Client: Which surface does this nanobody cover? The target is a toxin from Mycobacteriales, possibly one domain of it, and both chains are numbered sequentially.

Target: MTVSRYTVNITSTARKELAKIVRANAQLGKQLGSAIDALADNPRPHGCKKLQSVEGYRIRVREYRVLYTVSDAAITVQVFRVSKRGAAY

Starting nanobody: EVQVVESGGGLVQPGGSLRLSCAASGFSSSSFFVRMGWYRQAPGNQHERVAIIYSDGSTYYPDSVKGRFTISRDNAKNTGYLQMNSLKSEDTAVYYCATFHFDANFTIYEYWGQGTQVTVSS

The predicted pose of the binder on its target:
């Protein structure tokens, strides 16, 4: 294919958040990992929303949000936070 | 140590069929499967994605093979398959299997096989 997949980077903060989730629930960790990997093929999937106060997007996986930025010029996605929804309740 | 071994390549006439196998082993218990794919390279070309299967069972095929090729995976054995039907001369290439896994820290690792030659010729 002449169009490359996006490179997906995960910040150290997001990796620590994901590692905690995987230790607590391996199936949920797998679902999160698959969703993050899929951003390489489509960085703006159905259900993504553009963030209001910061640059980037979010997708939802179960009770979690994955926050990321997209650079089309660099063909790069950077996941910078993974947080539980409702923790802000 | 992770090993990825392809098999099933060979010489076939146009219109024929081949089934490729990709046996993967040696993964850490803390790593987990993300996706597996078949890629092909003809001389002078870059790798072309041929078929991808994701951990949720969804698949991708480029238009050049859609309807003729089918990817499948036995998750328990970490073994993938590519059923290639209605083969054409333009399918002639070295076919590579690659499998992609996250480790416990969500670093993605890719593991490639050595390649298997598929030749479609009269």
């Amino acid at each position: 294919m002449t169009v490359s997949r996006y490179t997906v980077n995960i910040t150290s903060t997001a990796r620590k958040e994901l590692a905690k989730i995987v230790r607590a629930n391996a199936q949920l960790g797998k679902q999160l990992g698959s969703a993050i990997d899929a951003l390489a093929d489509n960085p703006r999937p159905h259900g993504c929303k553009k963030l209001q106060s910061v640059e980037g997007y979010r997708i939802r996986v179960r009770e979690y949000r994955v926050l990321y930025t997209v650079s089309d010029a660099a063909i790069t996605v950077q996941v910078f936070r993974v947080s539980k929804r409702g923790a802000a309740y | 140590e992770v090993q990825v071994v392809e098999s099933g390549g060979g010489l076939v006439q146009p219109g024929g069929s081949l089934r490729l196998s990709c046996a993967a082993s040696g993964f850490s218990s803390s790593s987990f499967f993300v996706r597996m794919g078949w890629y092909r390279q003809a001389p002078g070309n870059q790798h072309e994605r041929v078929a991808i299967i994701y951990s949720d069972g969804s698949t991708y095929y480029p238009d050049s093979v859609k309807g003729r090729f089918t990817i499948s995976r036995d998750n328990a054995k970490n073994t993938g398959y590519l059923q290639m039907n209605s083969l054409k001369s333009e399918d002639t290439a070295v076919y590579y299997c690659a499998t992609f896994h996250f480790d416990a820290n969500f670093t993605i690792y890719e593991y490639w096989g050595q390649g298997t030659q598929v030749t479609v010729s009269s």

Consultant: It covers a mostly helical face and reaches the toxin's N-terminus. All structures and outcomes here come from computer prediction, with no laboratory measurement behind them.

Client: Trial 1 is R35->K/Y54->D in the nanobody. What do those residues touch?

Consultant: R35 in CDR1 forms a salt bridge with target D37 and lies near target R5, while Y54 in CDR2 hydrogen-bonds to target D41. Predicted affinity falls sharply, and no reliable pose emerges. Aspartate beside an acidic patch probably brings repulsion, though the shorter lysine may contribute.

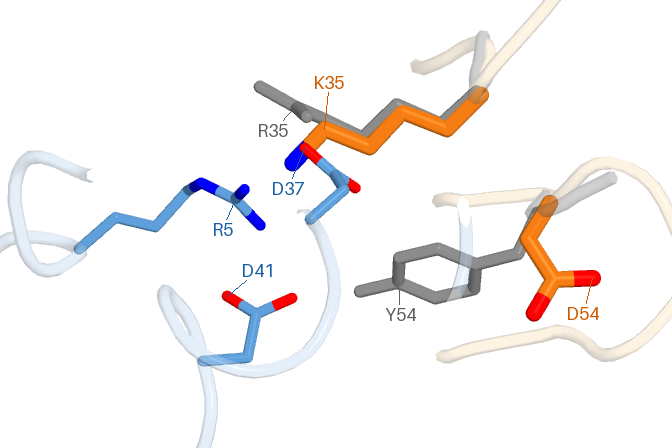
R35->K/Y54->D laid onto the earlier pose near target R5, D37 and D41, with old side chains gray, new ones orange and target residues blue. Here and below, any dashes link polar atoms that lie close in one sampled model; a bond that most other predictions lack is treated as absent in the text.

Client: Trial 2, R35->D/S55->E, changes that arginine along with the CDR2 serine that hydrogen-bonds to target S34.

Consultant: It ranks worse than the start, and its placement is uncertain. Reversing the charge opposite target D37 presumably costs the salt bridge, but the contacts don't explain why the loss is smaller than in trial 1.

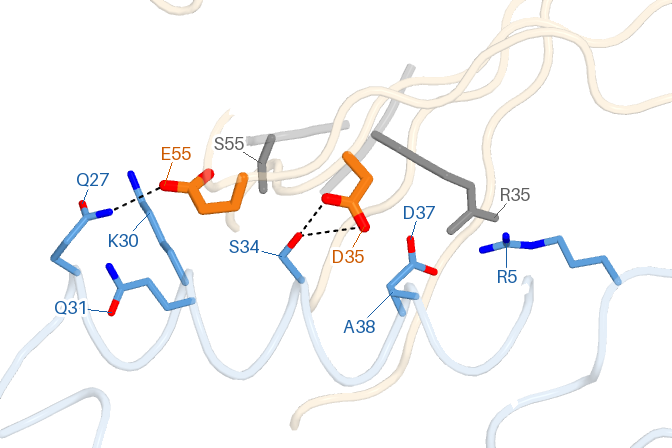
R35->D/S55->E with target R5, K30, S34 and D37.

Client: What about trial 3, F32->Y/F33->Q in CDR1?

Consultant: F32 rests against target K30, and F33 has no stable partner. The calculation strongly disfavors the pair and gives no dependable pose. Both mutations add polarity, which might disturb the packing or the loop's shape.

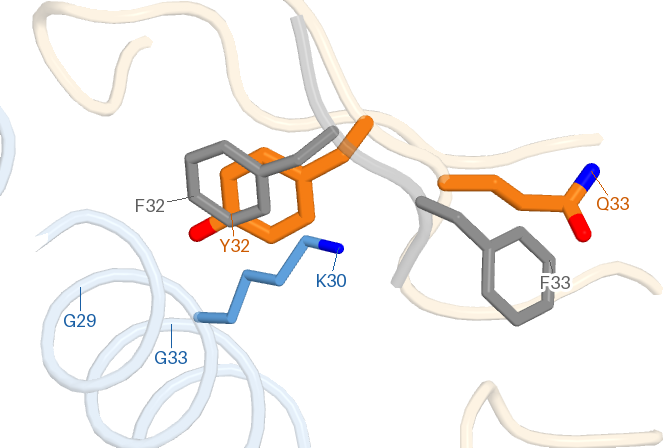
F32->Y/F33->Q beside target G29, K30 and G33.

Client: Trial 4 moves to CDR3 with F102->W/F106->I.

Consultant: F102 lies against target G33, and F106 covers target L18, V22, G29 and G33. This ranks far below the start, with no trustworthy arrangement. Enlarging one ring while removing the other may spoil the fit to this nonpolar surface.

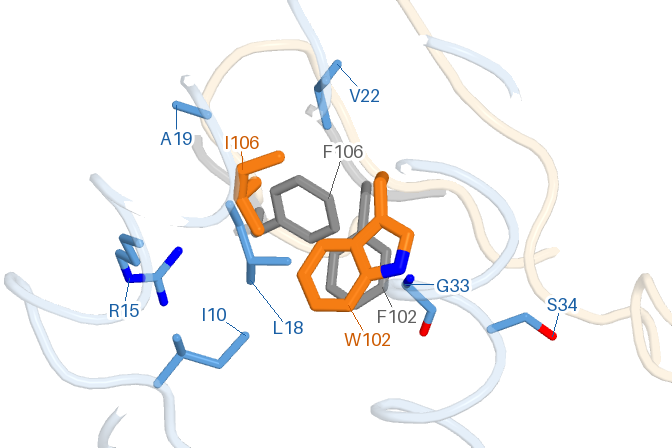
F102->W/F106->I with target L18, V22 and G33.

Client: Trial 5 is V34->L/Y54->R/F100->K. V34 in CDR1 touches target D37, Y54 bonds to target D41, and F100 in CDR3 makes no lasting contact.

Consultant: Predicted affinity rises greatly, making this the current lead. In a shifted pose, R54 forms salt bridges with target D37 and D41 and touches target A38. K100 also pairs with target D37, and L34 sits against target G33 and D37. R35 no longer lies near the like charge of target R5. Matching the acidic patch with positive side chains probably explains much of the gain, although no mutation is tested alone.

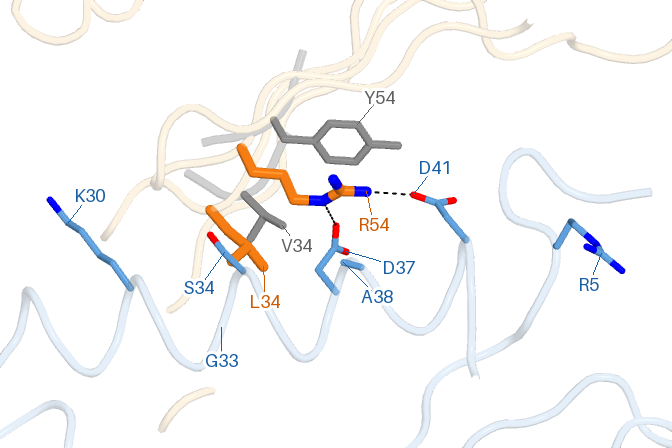
Y54->R and V34->L with target G33, D37, A38 and D41.

Client: On that background, trial 6 adds F32->L/A104->F.

Consultant: F32 now touches target V22, A26 and K30, while A104 in CDR3 has a backbone hydrogen bond with target R23. The variant ranks better and becomes the current lead. L32 keeps target A26 and K30, and F104 retains the bond while lying against target V22 and R23. The extra packing may help, as may a new backbone hydrogen bond between binder D56 and target S34.

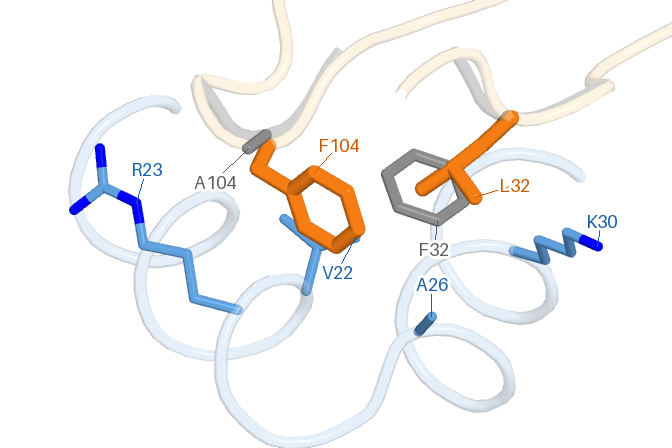
F32->L/A104->F among target V22, R23, A26 and K30.

Client: How does trial 7, L34->N/F104->W/N105->E, compare?

Consultant: L34 contacts target G33, F104 contacts target V22 and R23, and N105 in CDR3 hydrogen-bonds with target R15 and R23. The set is predicted to impair binding severely, leaving the pose unresolved. Glutamate might seem suited to those arginines, but a polar residue at 34 or a bulkier ring at 104 could outweigh any attraction.

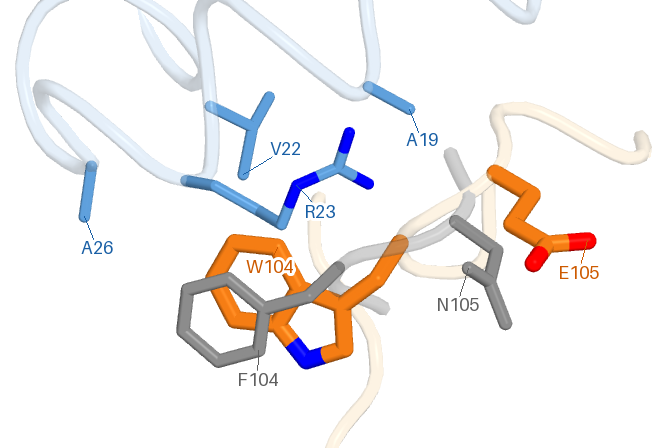
F104->W and N105->E near target A19, V22, R23 and A26.

Client: Trial 8 is R35->I/D103->R. R35 still pairs with target D37, and D103 in CDR3 only grazes target V22.

Consultant: It ranks far worse than the current lead, without a credible pose. Isoleucine cannot form the salt bridge. Every replacement of R35 so far accompanies a loss, which suggests arginine matters there, though each comes with a second mutation.

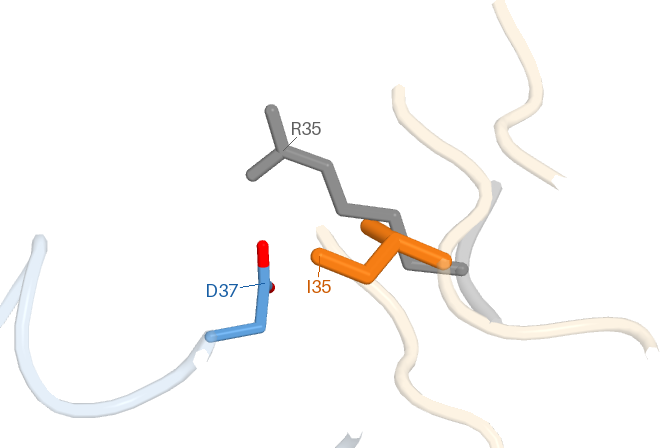
R35->I laid onto the earlier pose beside target D37.

Client: And trial 9, F33->I/F102->I?

Consultant: F33 brushes target K30, while F102 lies across target V22, G29 and K30. Predicted affinity falls steeply. I33 keeps its faint contact, but I102 only skims target V22 and G29, and binder D56 loses its hold on target S34. A smaller, branched side chain probably cannot cover what the flat ring does.

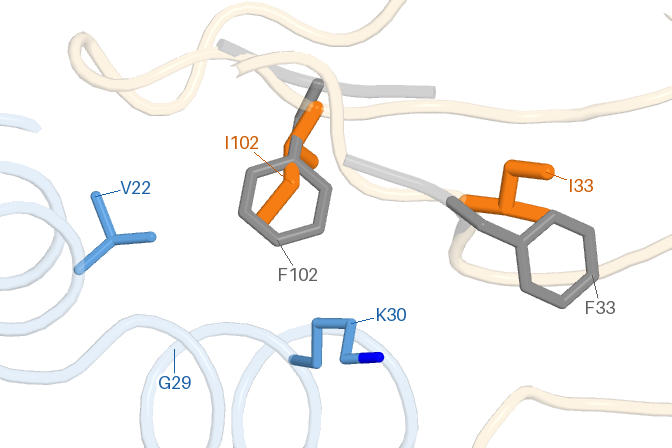
F33->I/F102->I with target V22, G29 and K30.

Client: Trial 10 is R54->H/F104->Q. R54 bridges target D37 and D41, and F104 leans on target V22 and R23.

Consultant: The calculation disfavors this heavily. H54 has only a glancing contact with target S34, as Q104 does with target A19 and R23. Binder S55 and D56 also lose their hydrogen bonds to target S34. Histidine is shorter than arginine and mostly neutral, so the missing salt bridges are a likely cause.

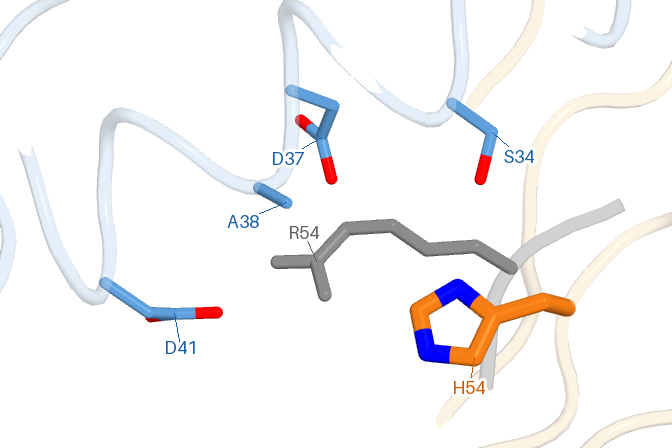
R54->H with target S34, D37, A38 and D41.

Client: Trial 11 is F104->A/T107->K. F104 has those same contacts, and T107 in CDR3 just reaches target R15.

Consultant: This is predicted to improve binding and becomes the current lead. A104 has no steady contact, while K107 lies along target R15. The pose shifts, giving R35 a salt bridge with target D41 and bringing framework Y39 onto target V3. Lysine and arginine are both positive, so the benefit may lie in packing and the new seating. Evidently the ring at 104 is dispensable in this setting.

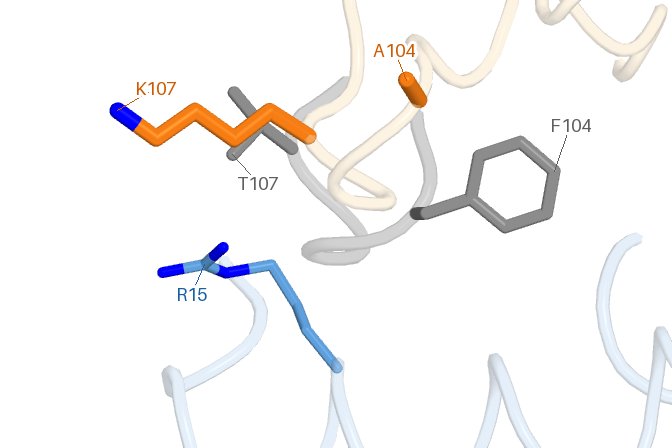
F104->A/T107->K near target R15, with the old binder laid onto the new pose.

Client: What happens in trial 12, L34->Y/F102->Q?

Consultant: In the current lead, L34 meets target G33 and D37, and F102 nestles against target I10, L18 and G33. The variant ranks far worse and cannot be placed reliably. Tyrosine may crowd the helix, and glutamine would put a polar group on a hydrophobic patch.

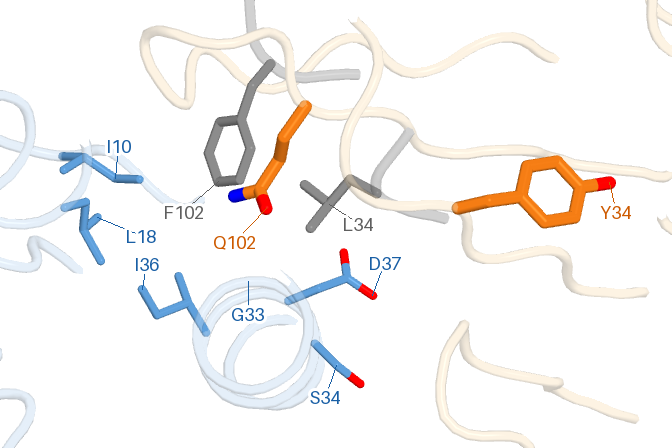
L34->Y/F102->Q with target I10, L18, G33 and D37.

Client: Trial 13 is I52->L/S55->D, both in CDR2.

Consultant: I52 lightly touches target D41, and S55 sits against target K30, hydrogen-bonding to its backbone. Predicted affinity falls a long way. L52 behaves much as before, and D55 trades the hydrogen bond for a salt bridge with target K30. However, R54 loses packing against target S34 and D37, and D56 leaves target Q31. The new charge pair apparently cannot repay a poorer fit of the loop.

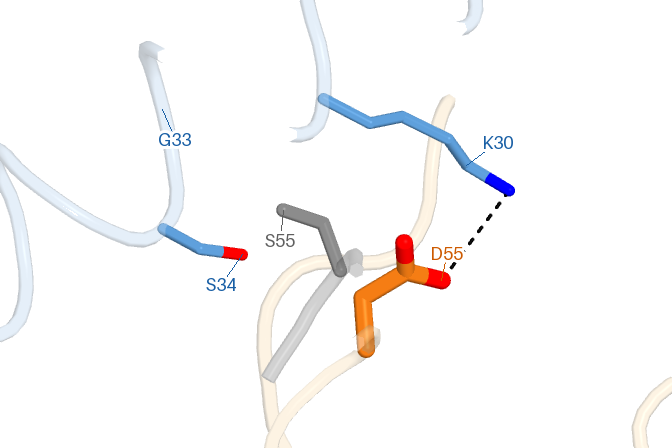
S55->D beside target K30, G33 and S34.

Client: Trial 14 is L34->V/F102->W/E110->D. L34 and F102 have the contacts described in trial 12, and E110 in CDR3 skims target M1, T2 and V3.

Consultant: It is strongly disfavored by the calculation. V34 keeps target D37 but loses target G33, D110 has no stable contact, and K107 comes off target R15. W102 keeps the phenylalanine's partners and adds target I36, so touching more does not guarantee a better rank. The larger ring may displace its neighbors, or the shortened side chains may be responsible.

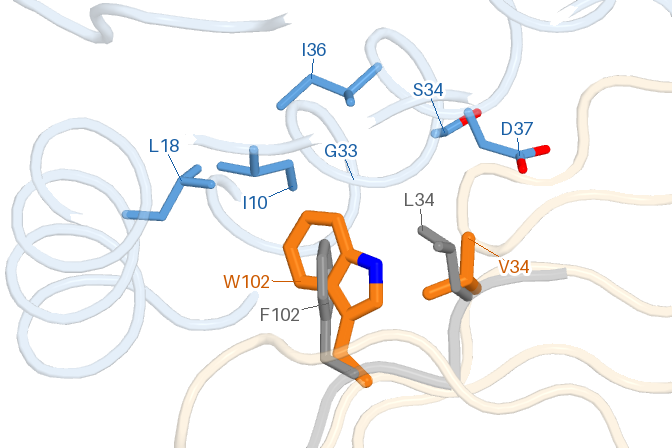
F102->W and L34->V with target I10, L18, G33, I36 and D37.

Client: How about trial 15, S58->T/F102->H?

Consultant: S58 in CDR2 hydrogen-bonds to target S34, and F102 occupies its hydrophobic patch. This ranks far below the current lead. T58 loses the bond, and H102 leaves target I10, L18 and G33 for target V22. Binder N105 also loses its backbone bond with target R15. Histidine is probably too polar for the patch, though threonine may share the blame.

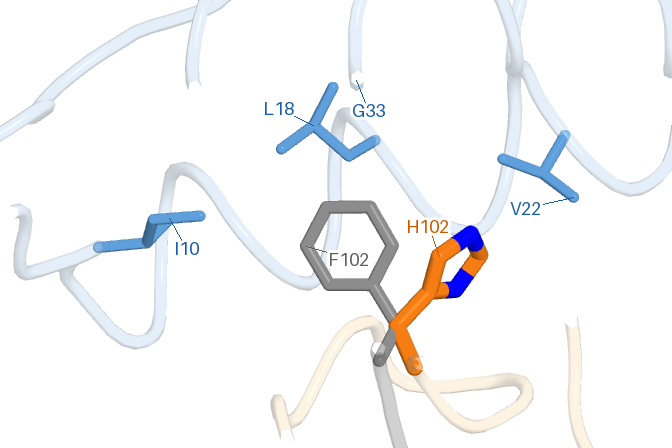
F102->H with target I10, L18, V22 and G33.

Client: Trial 16 is D56->Q/K107->E. D56 in CDR2 touches target Q31 and hydrogen-bonds to target S34, while K107 rests on target R15.

Consultant: The pair is predicted to impair binding greatly. E107 does form a salt bridge with target R15, but Q56 touches target Q31 and S34 without the hydrogen bond, and R35 loses its bridge to target D41. Those losses at the central helix plausibly outweigh the new attraction.

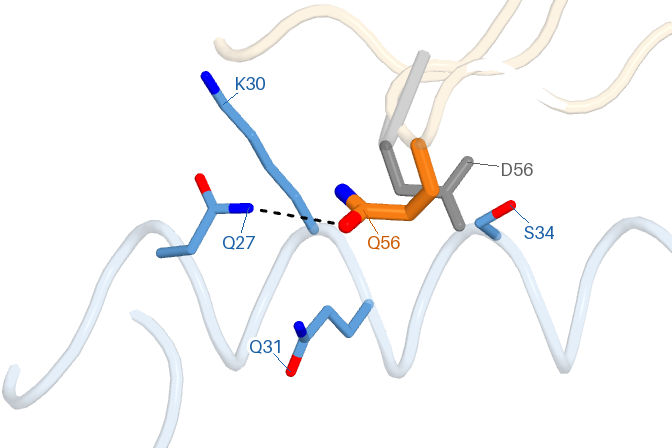
D56->Q near target Q27, K30, Q31 and S34.

Client: Trial 17 is R54->D/S55->E/K107->E.

Consultant: R54 pairs with target D37 and D41, S55 bonds to the backbone of target K30, and K107 contacts target R15. Predicted affinity falls drastically, with no convincing pose. As in trial 1, aspartate at 54 would face the acidic patch, and the added glutamates may deepen the repulsion.

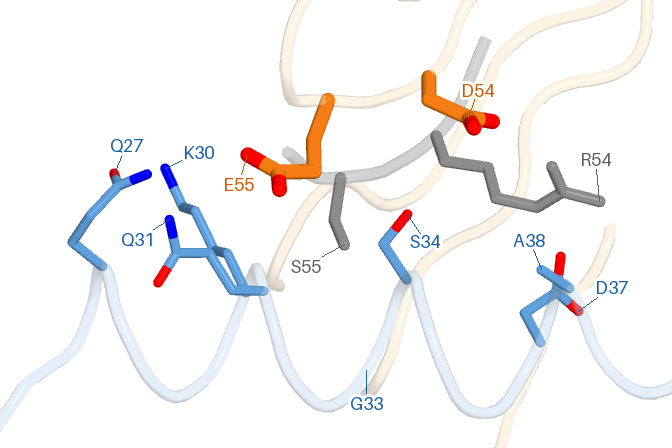
R54->D and S55->E with target K30, S34, D37 and A38.

Client: Which design ranks best overall?

Consultant: The one from trial 11, which differs from the start by F32->L/V34->L/Y54->R/F100->K/T107->K. It ranks far better than the start, and its interface is predicted with confidence.

Final nanobody: EVQVVESGGGLVQPGGSLRLSCAASGFSSSSLFLRMGWYRQAPGNQHERVAIIRSDGSTYYPDSVKGRFTISRDNAKNTGYLQMNSLKSEDTAVYYCATKHFDANFKIYEYWGQGTQVTVSS

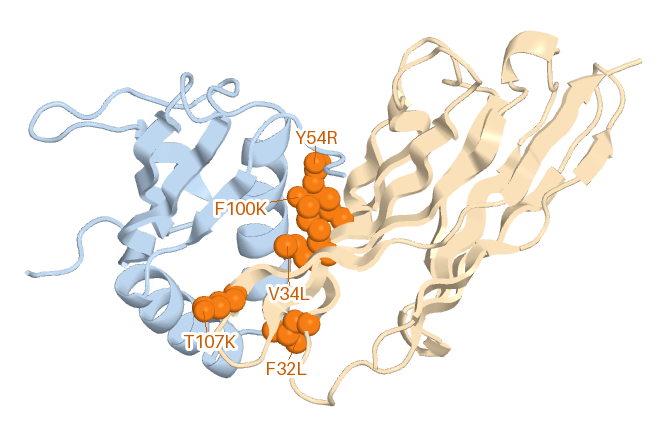
The whole final complex, with the target pale blue, the binder pale orange and side chains that differ from the start as orange spheres.

Client: So what does this target want from a binder?

Consultant: The predictions favor long, positive side chains around target D37 and D41, supplied by binder R35, R49, R54 and K100. They also favor well-fitted hydrophobic groups: leucine at 34 against target G33, phenylalanine at 102 on target I10 and L18, and phenylalanine at 106 over target L18, A19 and V22. Short polar residues in CDR2, namely S55, D56 and S58, provide hydrogen bonds to target S34 and the backbone of target K30. At the edges, N105 and K107 meet target R15, while framework Y39, H47 and W112 cover the toxin's N-terminus.

The calculation disfavors variants that lose arginine at 35 or 54, put acids at 55 or 107, or replace F102 with something larger, smaller or more polar. A new salt bridge is no guarantee of improvement when other contacts give way. Because the mutations all come in combinations, each preference at a single position remains an inference.